# Side-chain swaps in an antibody Fv modelled against ribosomal protein bS16

The surface that the binder covers on bacterial small ribosomal subunit protein bS16 consists mainly of strands and adjoining loops. It is rich in arginine, with acidic, aromatic and aliphatic side chains among the basic ones. All structures and binding effects described here are inferred by computation, and none has been observed experimentally.

Target sequence: MLRIRLSRHGRKKDPHYRVVVAEKHKAREGRFVEIVGYYNPALKPVRLKLDLDRIEHWVKQGAQPSNTVRVLINKVRQST

Starting Fv: VH: QVQLQQPGTDLVKPGASVKLSCKASGYAFTYHDIHWVKQRPGQGLEWIGNIMFRIEYPNQNEKFKNKATLTVDKSSSTAYMHLSSLTSEDSAVYYCAIRTRPGDYWGQGTTLTVSS VL: DIVMTQSQKFMSTSVGDRVSVTCKASQNVGRAVAWYQQKPGQSPKALIYSASNRFSGVPDRFTGSGSGTDFTLTISDVQSEDLTEYFCEQEYETPYTFGGGTKLEIK

Backbone model:
Amino acid sequence: MLRIRLSRHGRKKDPHYRVVVAEKHKAREGRFVEIVGYYNPALKPVRLKLDLDRIEHWVKQGAQPSNTVRVLINKVRQST
Amino acid sequence: QVQLQQPGTDLVKPGASVKLSCKASGYAFTYHDIHWVKQRPGQGLEWIGNIMFRIEYPNQNEKFKNKATLTVDKSSSTAYMHLSSLTSEDSAVYYCAIRTRPGDYWGQGTTLTVSS
Amino acid sequence: DIVMTQSQKFMSTSVGDRVSVTCKASQNVGRAVAWYQQKPGQSPKALIYSASNRFSGVPDRFTGSGSGTDFTLTISDVQSEDLTEYFCEQEYETPYTFGGGTKLEIK
Repeated sequence: MLRIRLSRHGRKKDPHYRVVVAEKHKAREGRFVEIVGYYNPALKPVRLKLDLDRIEHWVKQGAQPSNTVRVLINKVRQST
Repeated sequence: QVQLQQPGTDLVKPGASVKLSCKASGYAFTYHDIHWVKQRPGQGLEWIGNIMFRIEYPNQNEKFKNKATLTVDKSSSTAYMHLSSLTSEDSAVYYCAIRTRPGDYWGQGTTLTVSS
Repeated sequence: DIVMTQSQKFMSTSVGDRVSVTCKASQNVGRAVAWYQQKPGQSPKALIYSASNRFSGVPDRFTGSGSGTDFTLTISDVQSEDLTEYFCEQEYETPYTFGGGTKLEIK
């Protein structure tokens, strides 16, 4: 089963994330099916970009967004 | 399948700049990172950084932050790496790659020679 | 930066043998290790991702194992085309880093 989730890209004390399509298991495997965004909560202002068209494509194929990703999707949709 | 085309060679003078290209074709690769890797004889492989085509957000090795600038042109499906202030240490083969779980695709590499 | 160490720069083997190439990470990288083969004059070819998963088209004689800090690429029934160079890479955190390489040579 595919998920749309955050994948930590930086170190633990300097977190920045990619939003990825990947299998449910294994917290960190280094590889994923597709990258659909990035999220850097440590910046001012916060950097958040999502490819909503690709996210919708994967959701239609059965991929499940995590709760955190659902929140981020809603933020992007409301600001555009 | 995915193909990554790079020029085979490039010859430049010290102190100049160069813009290396990596043209992607075939499969819809714009949904993936393009990675750049440097290889000098006897020094192995060094990861320079990556950039996503659609989001255009580069992530670079700090070692190369003042040497390399990564960009993409979505309309031509081409990734670029700009190298500045060239020295003999920049003489190397430079690869672009798409590195994903379904597939791992590498360009043939561009051999850059920095010579006076 | 995470250092990936391949302690053997050269290894001698014979066709038909079993050989193991090792790679040690300077810190825990989970399973986020890839293995590459590179023949002279060619670009790297990925063999293994996530420590133990073969890419499509990679022969079964290539087996990856390990997690944490210690990783192994095992080649069973070595073929003459396998006598070339192998690199590990951690993909756990940026900057991604490669091992120094291990060249397999005929005994």

Binder residues carry the prefix H: for the heavy chain or L: for the light chain, and residues without a prefix belong to the target. Numbering runs sequentially along each chain. Each mutant is made from the incumbent, the best design up to that point, and is compared with it.

## L:T94D

In summary, L:T94D is a large predicted improvement. In CDR-L3, L:Thr94 simply rests against His9. Aspartate keeps that contact, adds a backbone hydrogen bond to His9, packs against and hydrogen-bonds to His16, and forms a salt bridge with Arg18. H:Asn59 loses its hold on His9, but a short carboxylate seems well matched to this cluster of hydrogen-bond donors and positive charge. The mutant becomes the incumbent.

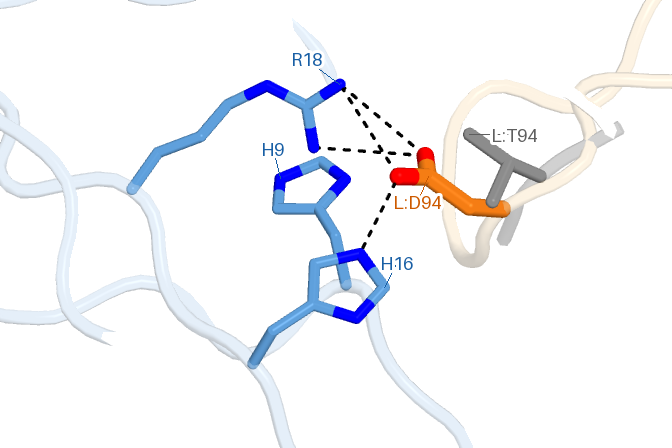
L:T94D beside His9, His16 and Arg18, with the old side chain in gray, the new one in orange and target residues in blue. In every panel, a dashed line is a polar contact in that particular model; the discussion ignores those that don't recur across predictions.

## H:D104A

H:D104A, compared with the incumbent, is predicted to reduce affinity for the target. H:Asp104 in CDR-H3 forms a salt bridge with Arg31, which alanine hardly reaches. Because H:Arg99 also lies near Arg31, removing the acid probably costs both an ion pair and a counterweight to local repulsion. The aspartate stays.

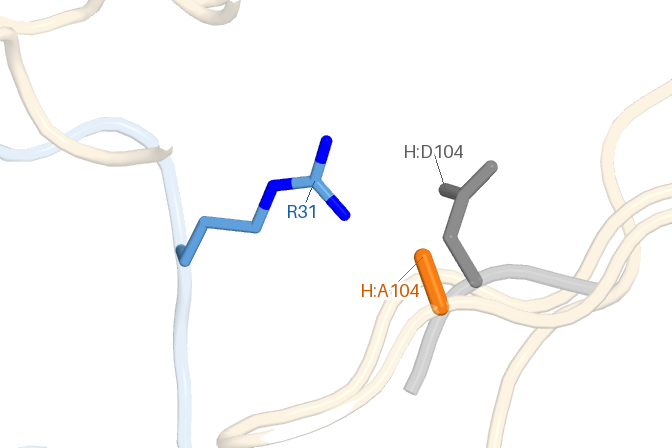
H:D104A shown with Arg31.

## L:E93I

Should the binder carry L:E93I, its affinity is expected to hold steady. L:Glu93 in CDR-L3 lies against Arg11 without forming a salt bridge. Isoleucine extends the contact to His9 and Gly10, and the backbone of L:Tyr92 gains a hydrogen bond to His9. These additions bring no evident benefit, and the incumbent stands.

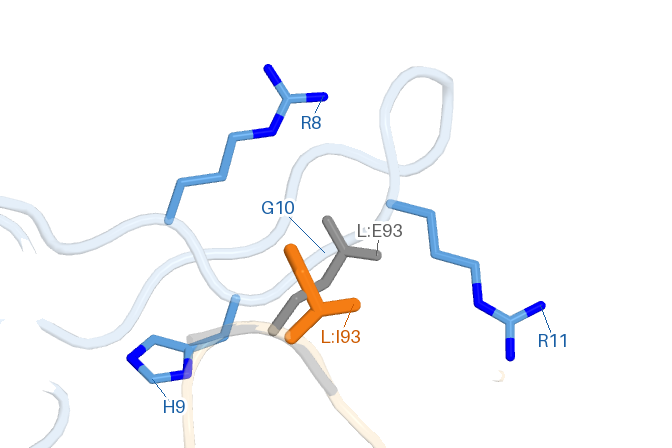
L:E93I shown with Arg8, His9, Gly10 and Arg11.

## L:S50F

Applied to this binder, L:S50F is predicted to be detrimental to binding. L:Ser50 in CDR-L2 touches Glu29 and hydrogen-bonds to its backbone. Phenylalanine packs against Arg28 and Glu29 but has no hydroxyl to make that bond. The lost polar contact may outweigh both the added surface and a new salt bridge from H:Arg101 to Glu29. Serine is retained.

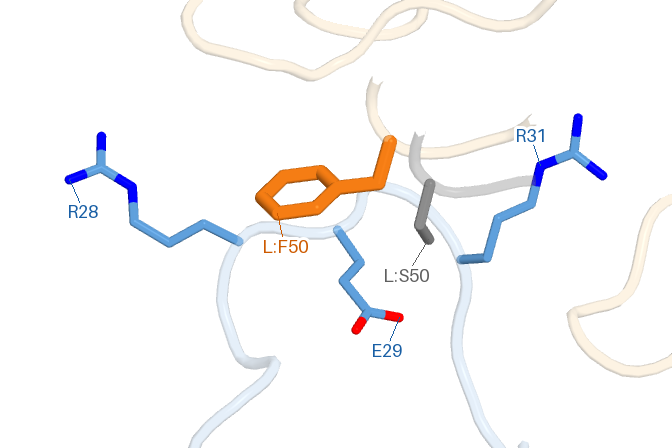
L:S50F shown with Arg28, Glu29 and Arg31.

## L:Y92L

L:Y92L, when placed in the incumbent, leaves predicted binding about where it was. Leucine takes over the packing of this CDR-L3 tyrosine against Arg28, and its backbone hydrogen-bonds to His9. An aliphatic group apparently covers the arginine as adequately as a ring does. With no clear gain, the swap is set aside.

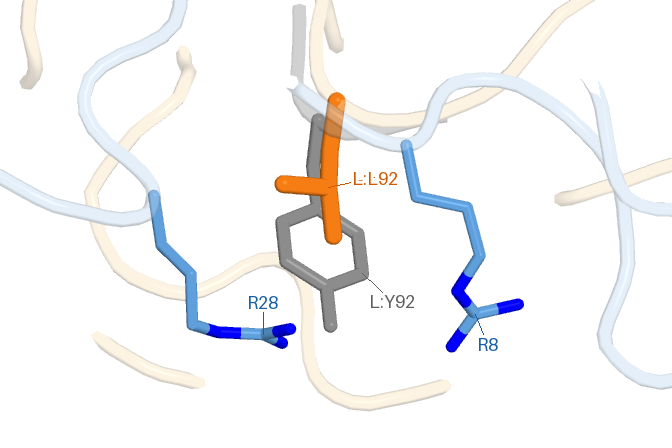
L:Y92L shown with Arg8 and Arg28.

## L:D94G

The predicted result of L:D94G is a large setback. Glycine only grazes Gly10, and the hydrogen bonds to His9 and His16 disappear along with the salt bridge to Arg18. H:Asp33 picks up a salt bridge to Arg18, evidently without making up the loss. Since threonine is also much poorer here, the carboxylate network is the likely source of the advantage, and L:Asp94 stays.

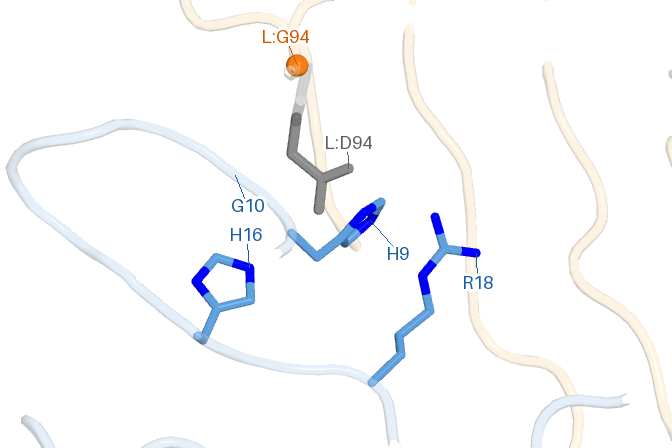
L:D94G shown with His9, Gly10, His16 and Arg18.

## L:G30S

Relative to the incumbent, L:G30S is predicted to preserve affinity. Glycine and serine at this CDR-L1 position both make only glancing contact with Arg28. The added hydroxyl finds no partner on the target, which is consistent with a peripheral site. The incumbent is unchanged.

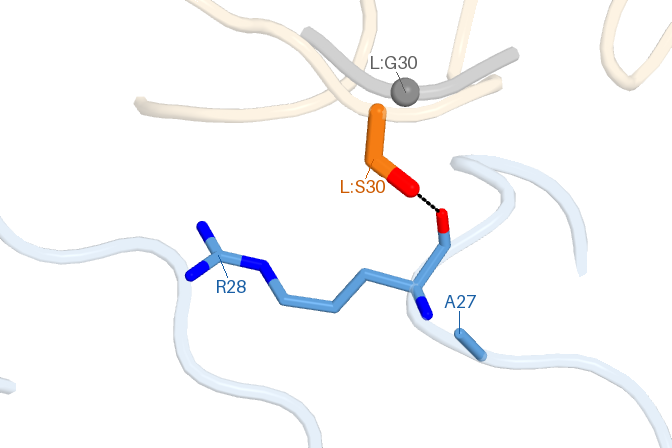
L:G30S shown with Ala27 and Arg28.

## H:N59R

Should the binder carry H:N59R, its affinity is expected to fall. H:Asn59 in CDR-H2 sits at the fringe of His16, Arg18 and Tyr38. The longer arginine packs against Tyr38 but brings a positive charge close to Arg18, the partner of L:Asp94. Repulsion plausibly outweighs the new packing, and asparagine is kept.

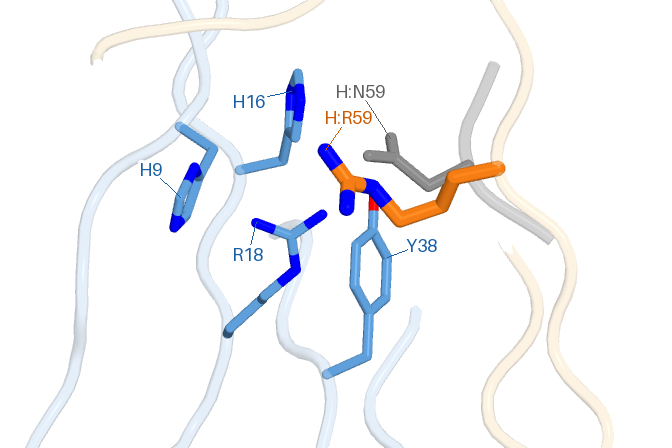
H:N59R shown with His9, His16, Arg18 and Tyr38.

## L:E93M

In this binder, L:E93M is predicted to be neutral for binding. Methionine lies against Arg11 as glutamate does, while L:Asp94 loses its packing on His16. As with isoleucine, removing the charge has no apparent cost, which suggests that this contact depends little on electrostatics. The swap is not adopted.

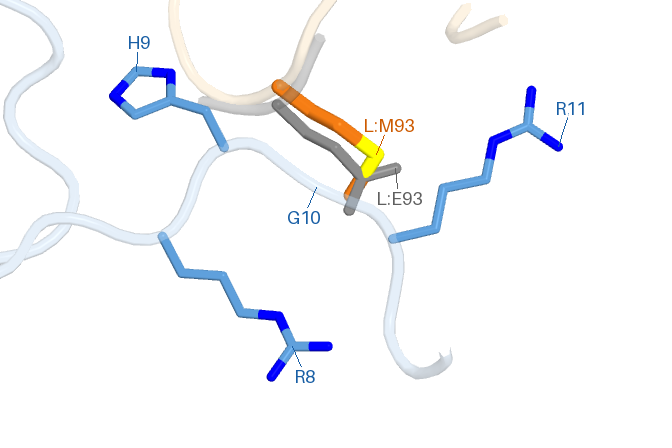
L:E93M shown with Arg8, His9, Gly10 and Arg11.

## L:G30Y

Placed in the incumbent, L:G30Y leaves modelled binding essentially unaltered. Tyrosine spans the gap that glycine leaves, packing against Arg28 and hydrogen-bonding to it. The contacts do not explain the lack of benefit, although bonds at an exposed rim often merely replace bonds to water. Glycine remains.

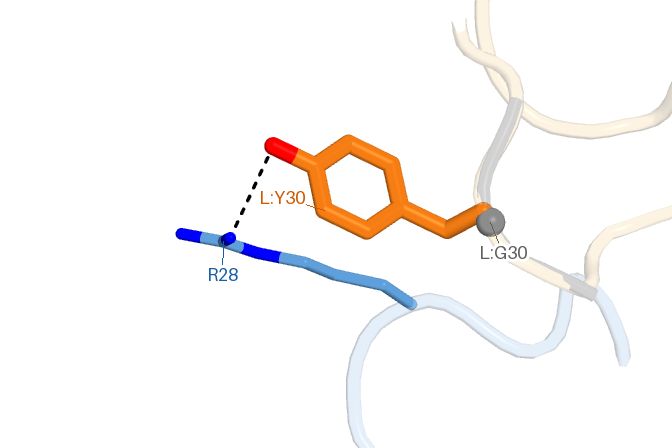
L:G30Y shown with Arg28.

## H:Y57R

H:Y57R amounts to a large predicted setback. H:Tyr57 in CDR-H2 packs against Tyr38 and Arg47. Arginine gives up this packing, instead lying against His16 and hydrogen-bonding to both His16 and Tyr38. The binder shifts on the target, and L:Tyr49 loses contact with Arg31. The ring may therefore help to seat the Fv in a way that a flexible cation cannot. Tyrosine is retained.

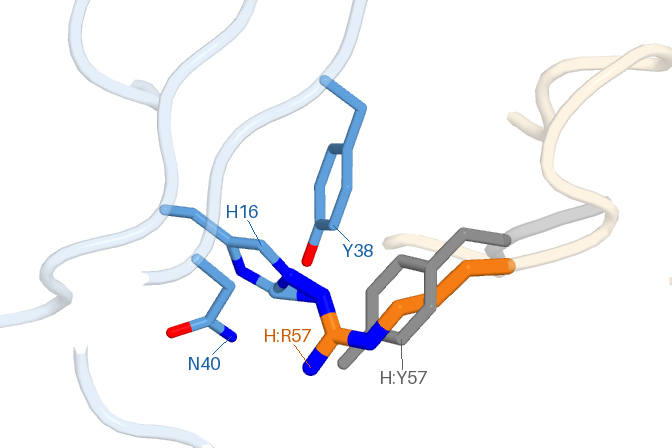
H:Y57R shown with His16, Tyr38 and Asn40, with the old binder laid onto the new pose.

## H:Y31L

H:Y31L, compared with the incumbent, is predicted to maintain affinity. H:Tyr31 in CDR-H1 packs against Arg54 in a target helix, and leucine does the same with no other contact changing. Neither the hydroxyl nor the aromatic ring appears essential. The incumbent stands.

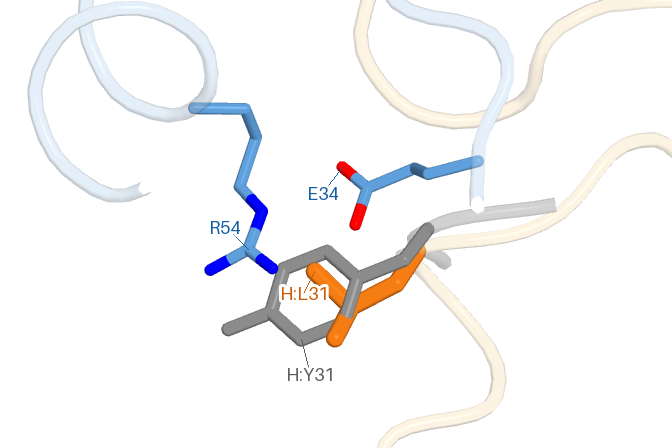
H:Y31L shown with Glu34 and Arg54.

## H:Y31D

Should the binder carry H:Y31D, its affinity is expected to fall sharply. Aspartate loses the packing against Arg54 and places a negative charge near Glu34. Across the interface, L:Asp94 also loses its hydrogen bonds to His9 and His16. Given that leucine is tolerated, the position seems to need uncharged bulk, and an acid probably meets repulsion from Glu34. The swap is discarded.

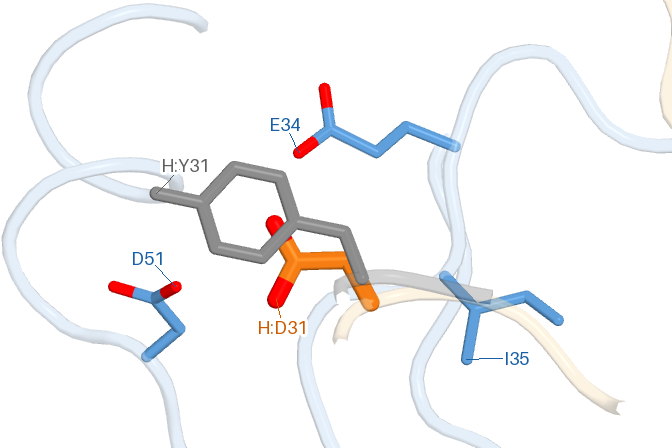
H:Y31D shown with Glu34, Ile35 and Asp51, with the old binder laid onto the new pose.

## L:Y92F

Applied to the incumbent, L:Y92F is predicted to be neutral for binding. Phenylalanine packs against Arg28 just as tyrosine does, so the hydroxyl appears dispensable. Together with the leucine mutant, this suggests that several large nonpolar groups can cover the arginine. Tyrosine stays.

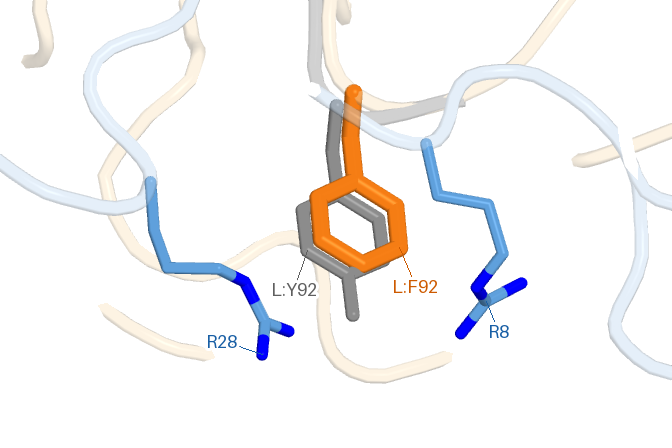
L:Y92F shown with Arg8 and Arg28.

## L:E93Q

L:E93Q, when introduced into the incumbent, leaves predicted binding much as it was. Glutamine keeps the shape of glutamate without its charge, maintaining contact with Arg11 and adding Gly10. Acidic, amide and hydrophobic side chains thus perform alike at this position. Glutamate is kept.

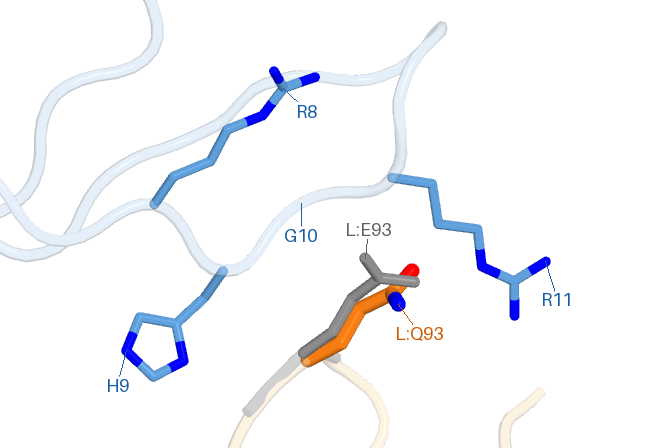
L:E93Q shown with Arg8, His9, Gly10 and Arg11.

## L:Y96Q

In summary, L:Y96Q is a neutral change in predicted binding. L:Tyr96 in CDR-L3 packs against His9, whereas glutamine only brushes Arg18. Elsewhere, H:Arg101 gains a salt bridge with Glu29. Either the ring contributes little or the new ion pair offsets its loss, and this mutant cannot distinguish the two. The incumbent is unchanged.

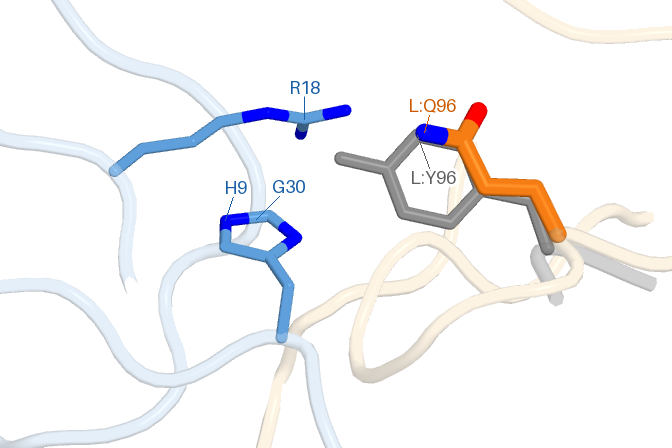
L:Y96Q shown with His9, Arg18 and Gly30.

## H:R54E

Against the incumbent, H:R54E is predicted to reduce affinity. H:Arg54 in CDR-H2 forms a salt bridge with Asp51 and packs against both it and the target's own Arg54. Glutamate makes no stable contact, probably because Asp51 now repels it. The Fv moves, and although H:Phe29 and H:Thr30 find new partners, H:Tyr31, H:Met52 and H:Tyr57 lose their packing on Arg54, Ile35 and Tyr38, respectively. Arginine is retained.

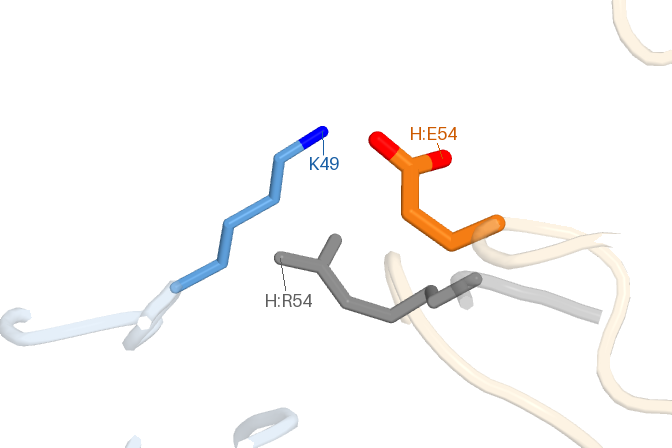
H:R54E shown with Lys49, with the old binder laid onto the new pose.

## H:D33P

Should the binder carry H:D33P, its affinity is expected to rise. H:Asp33 in CDR-H1 forms a salt bridge with Arg18 in the starting design, but in the incumbent L:Asp94 fills that role and H:Asp33 merely skims Ile35. Proline packs against Ile35, and H:Ile55 gains contact with Val36 and Tyr38, while some packing on Asp51 and His16 is lost. A nonpolar ring probably suits Ile35 better than an acid without a target partner, and it may also stiffen the loop. This mutant becomes the incumbent.

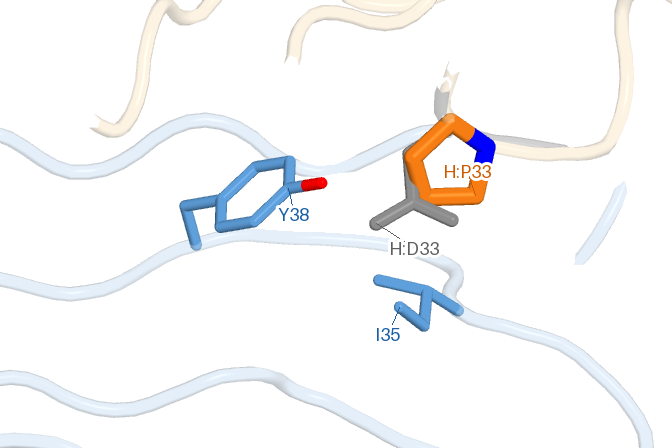
H:D33P shown with Ile35 and Tyr38.

## The final design and what the target asks of a binder

The best design overall combines L:T94D and H:D33P. Its predicted binding is far better than that of the starting Fv, and its interface is modelled with confidence.

Final Fv: VH: QVQLQQPGTDLVKPGASVKLSCKASGYAFTYHPIHWVKQRPGQGLEWIGNIMFRIEYPNQNEKFKNKATLTVDKSSSTAYMHLSSLTSEDSAVYYCAIRTRPGDYWGQGTTLTVSS VL: DIVMTQSQKFMSTSVGDRVSVTCKASQNVGRAVAWYQQKPGQSPKALIYSASNRFSGVPDRFTGSGSGTDFTLTISDVQSEDLTEYFCEQEYEDPYTFGGGTKLEIK

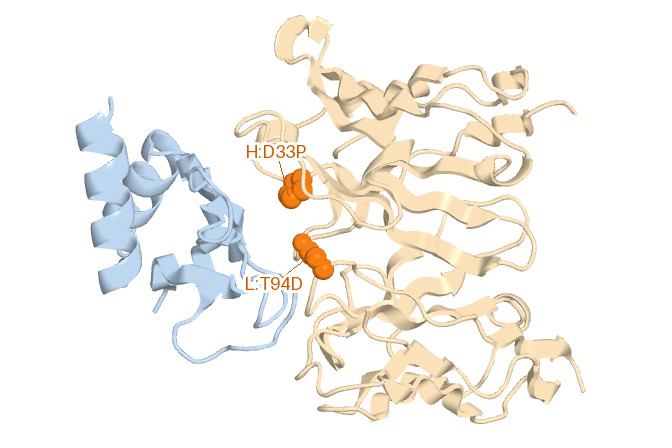
The whole final complex, with the target in pale blue, the binder in pale orange and the side chains that differ from the start as orange spheres.

The predictions favor charges matched to their immediate neighbors. A short acid at L:94 engages His9, His16 and Arg18, another at H:104 pairs with Arg31, and arginine at H:54 pairs with Asp51. The salt bridges from L:Glu91 to Arg31 and from H:Arg101 to Glu23 are also present in the final model, although no swap tests them.

Among uncharged residues, the predictions favor proline at H:33 against Ile35, tyrosine at H:57 against Tyr38 and Arg47, and tyrosine or leucine at H:31 against Arg54. A small hydrogen-bond donor at L:50 suits the backbone of Glu29. Positions L:30, L:92, L:93 and L:96 tolerate the swaps tried, and extra contacts there bring no clear predicted gain.

The predictions disfavor stripping the acids from L:94 or H:104, placing a bulky ring at L:50, and exchanging the ring at H:57 for arginine. They also weigh against like charges in close quarters, whether a base at H:59 beside Arg18 or an acid at H:31 or H:54 near Glu34 or Asp51. Although this surface is rich in arginine, an added acid is favored only where it can reach a suitable partner.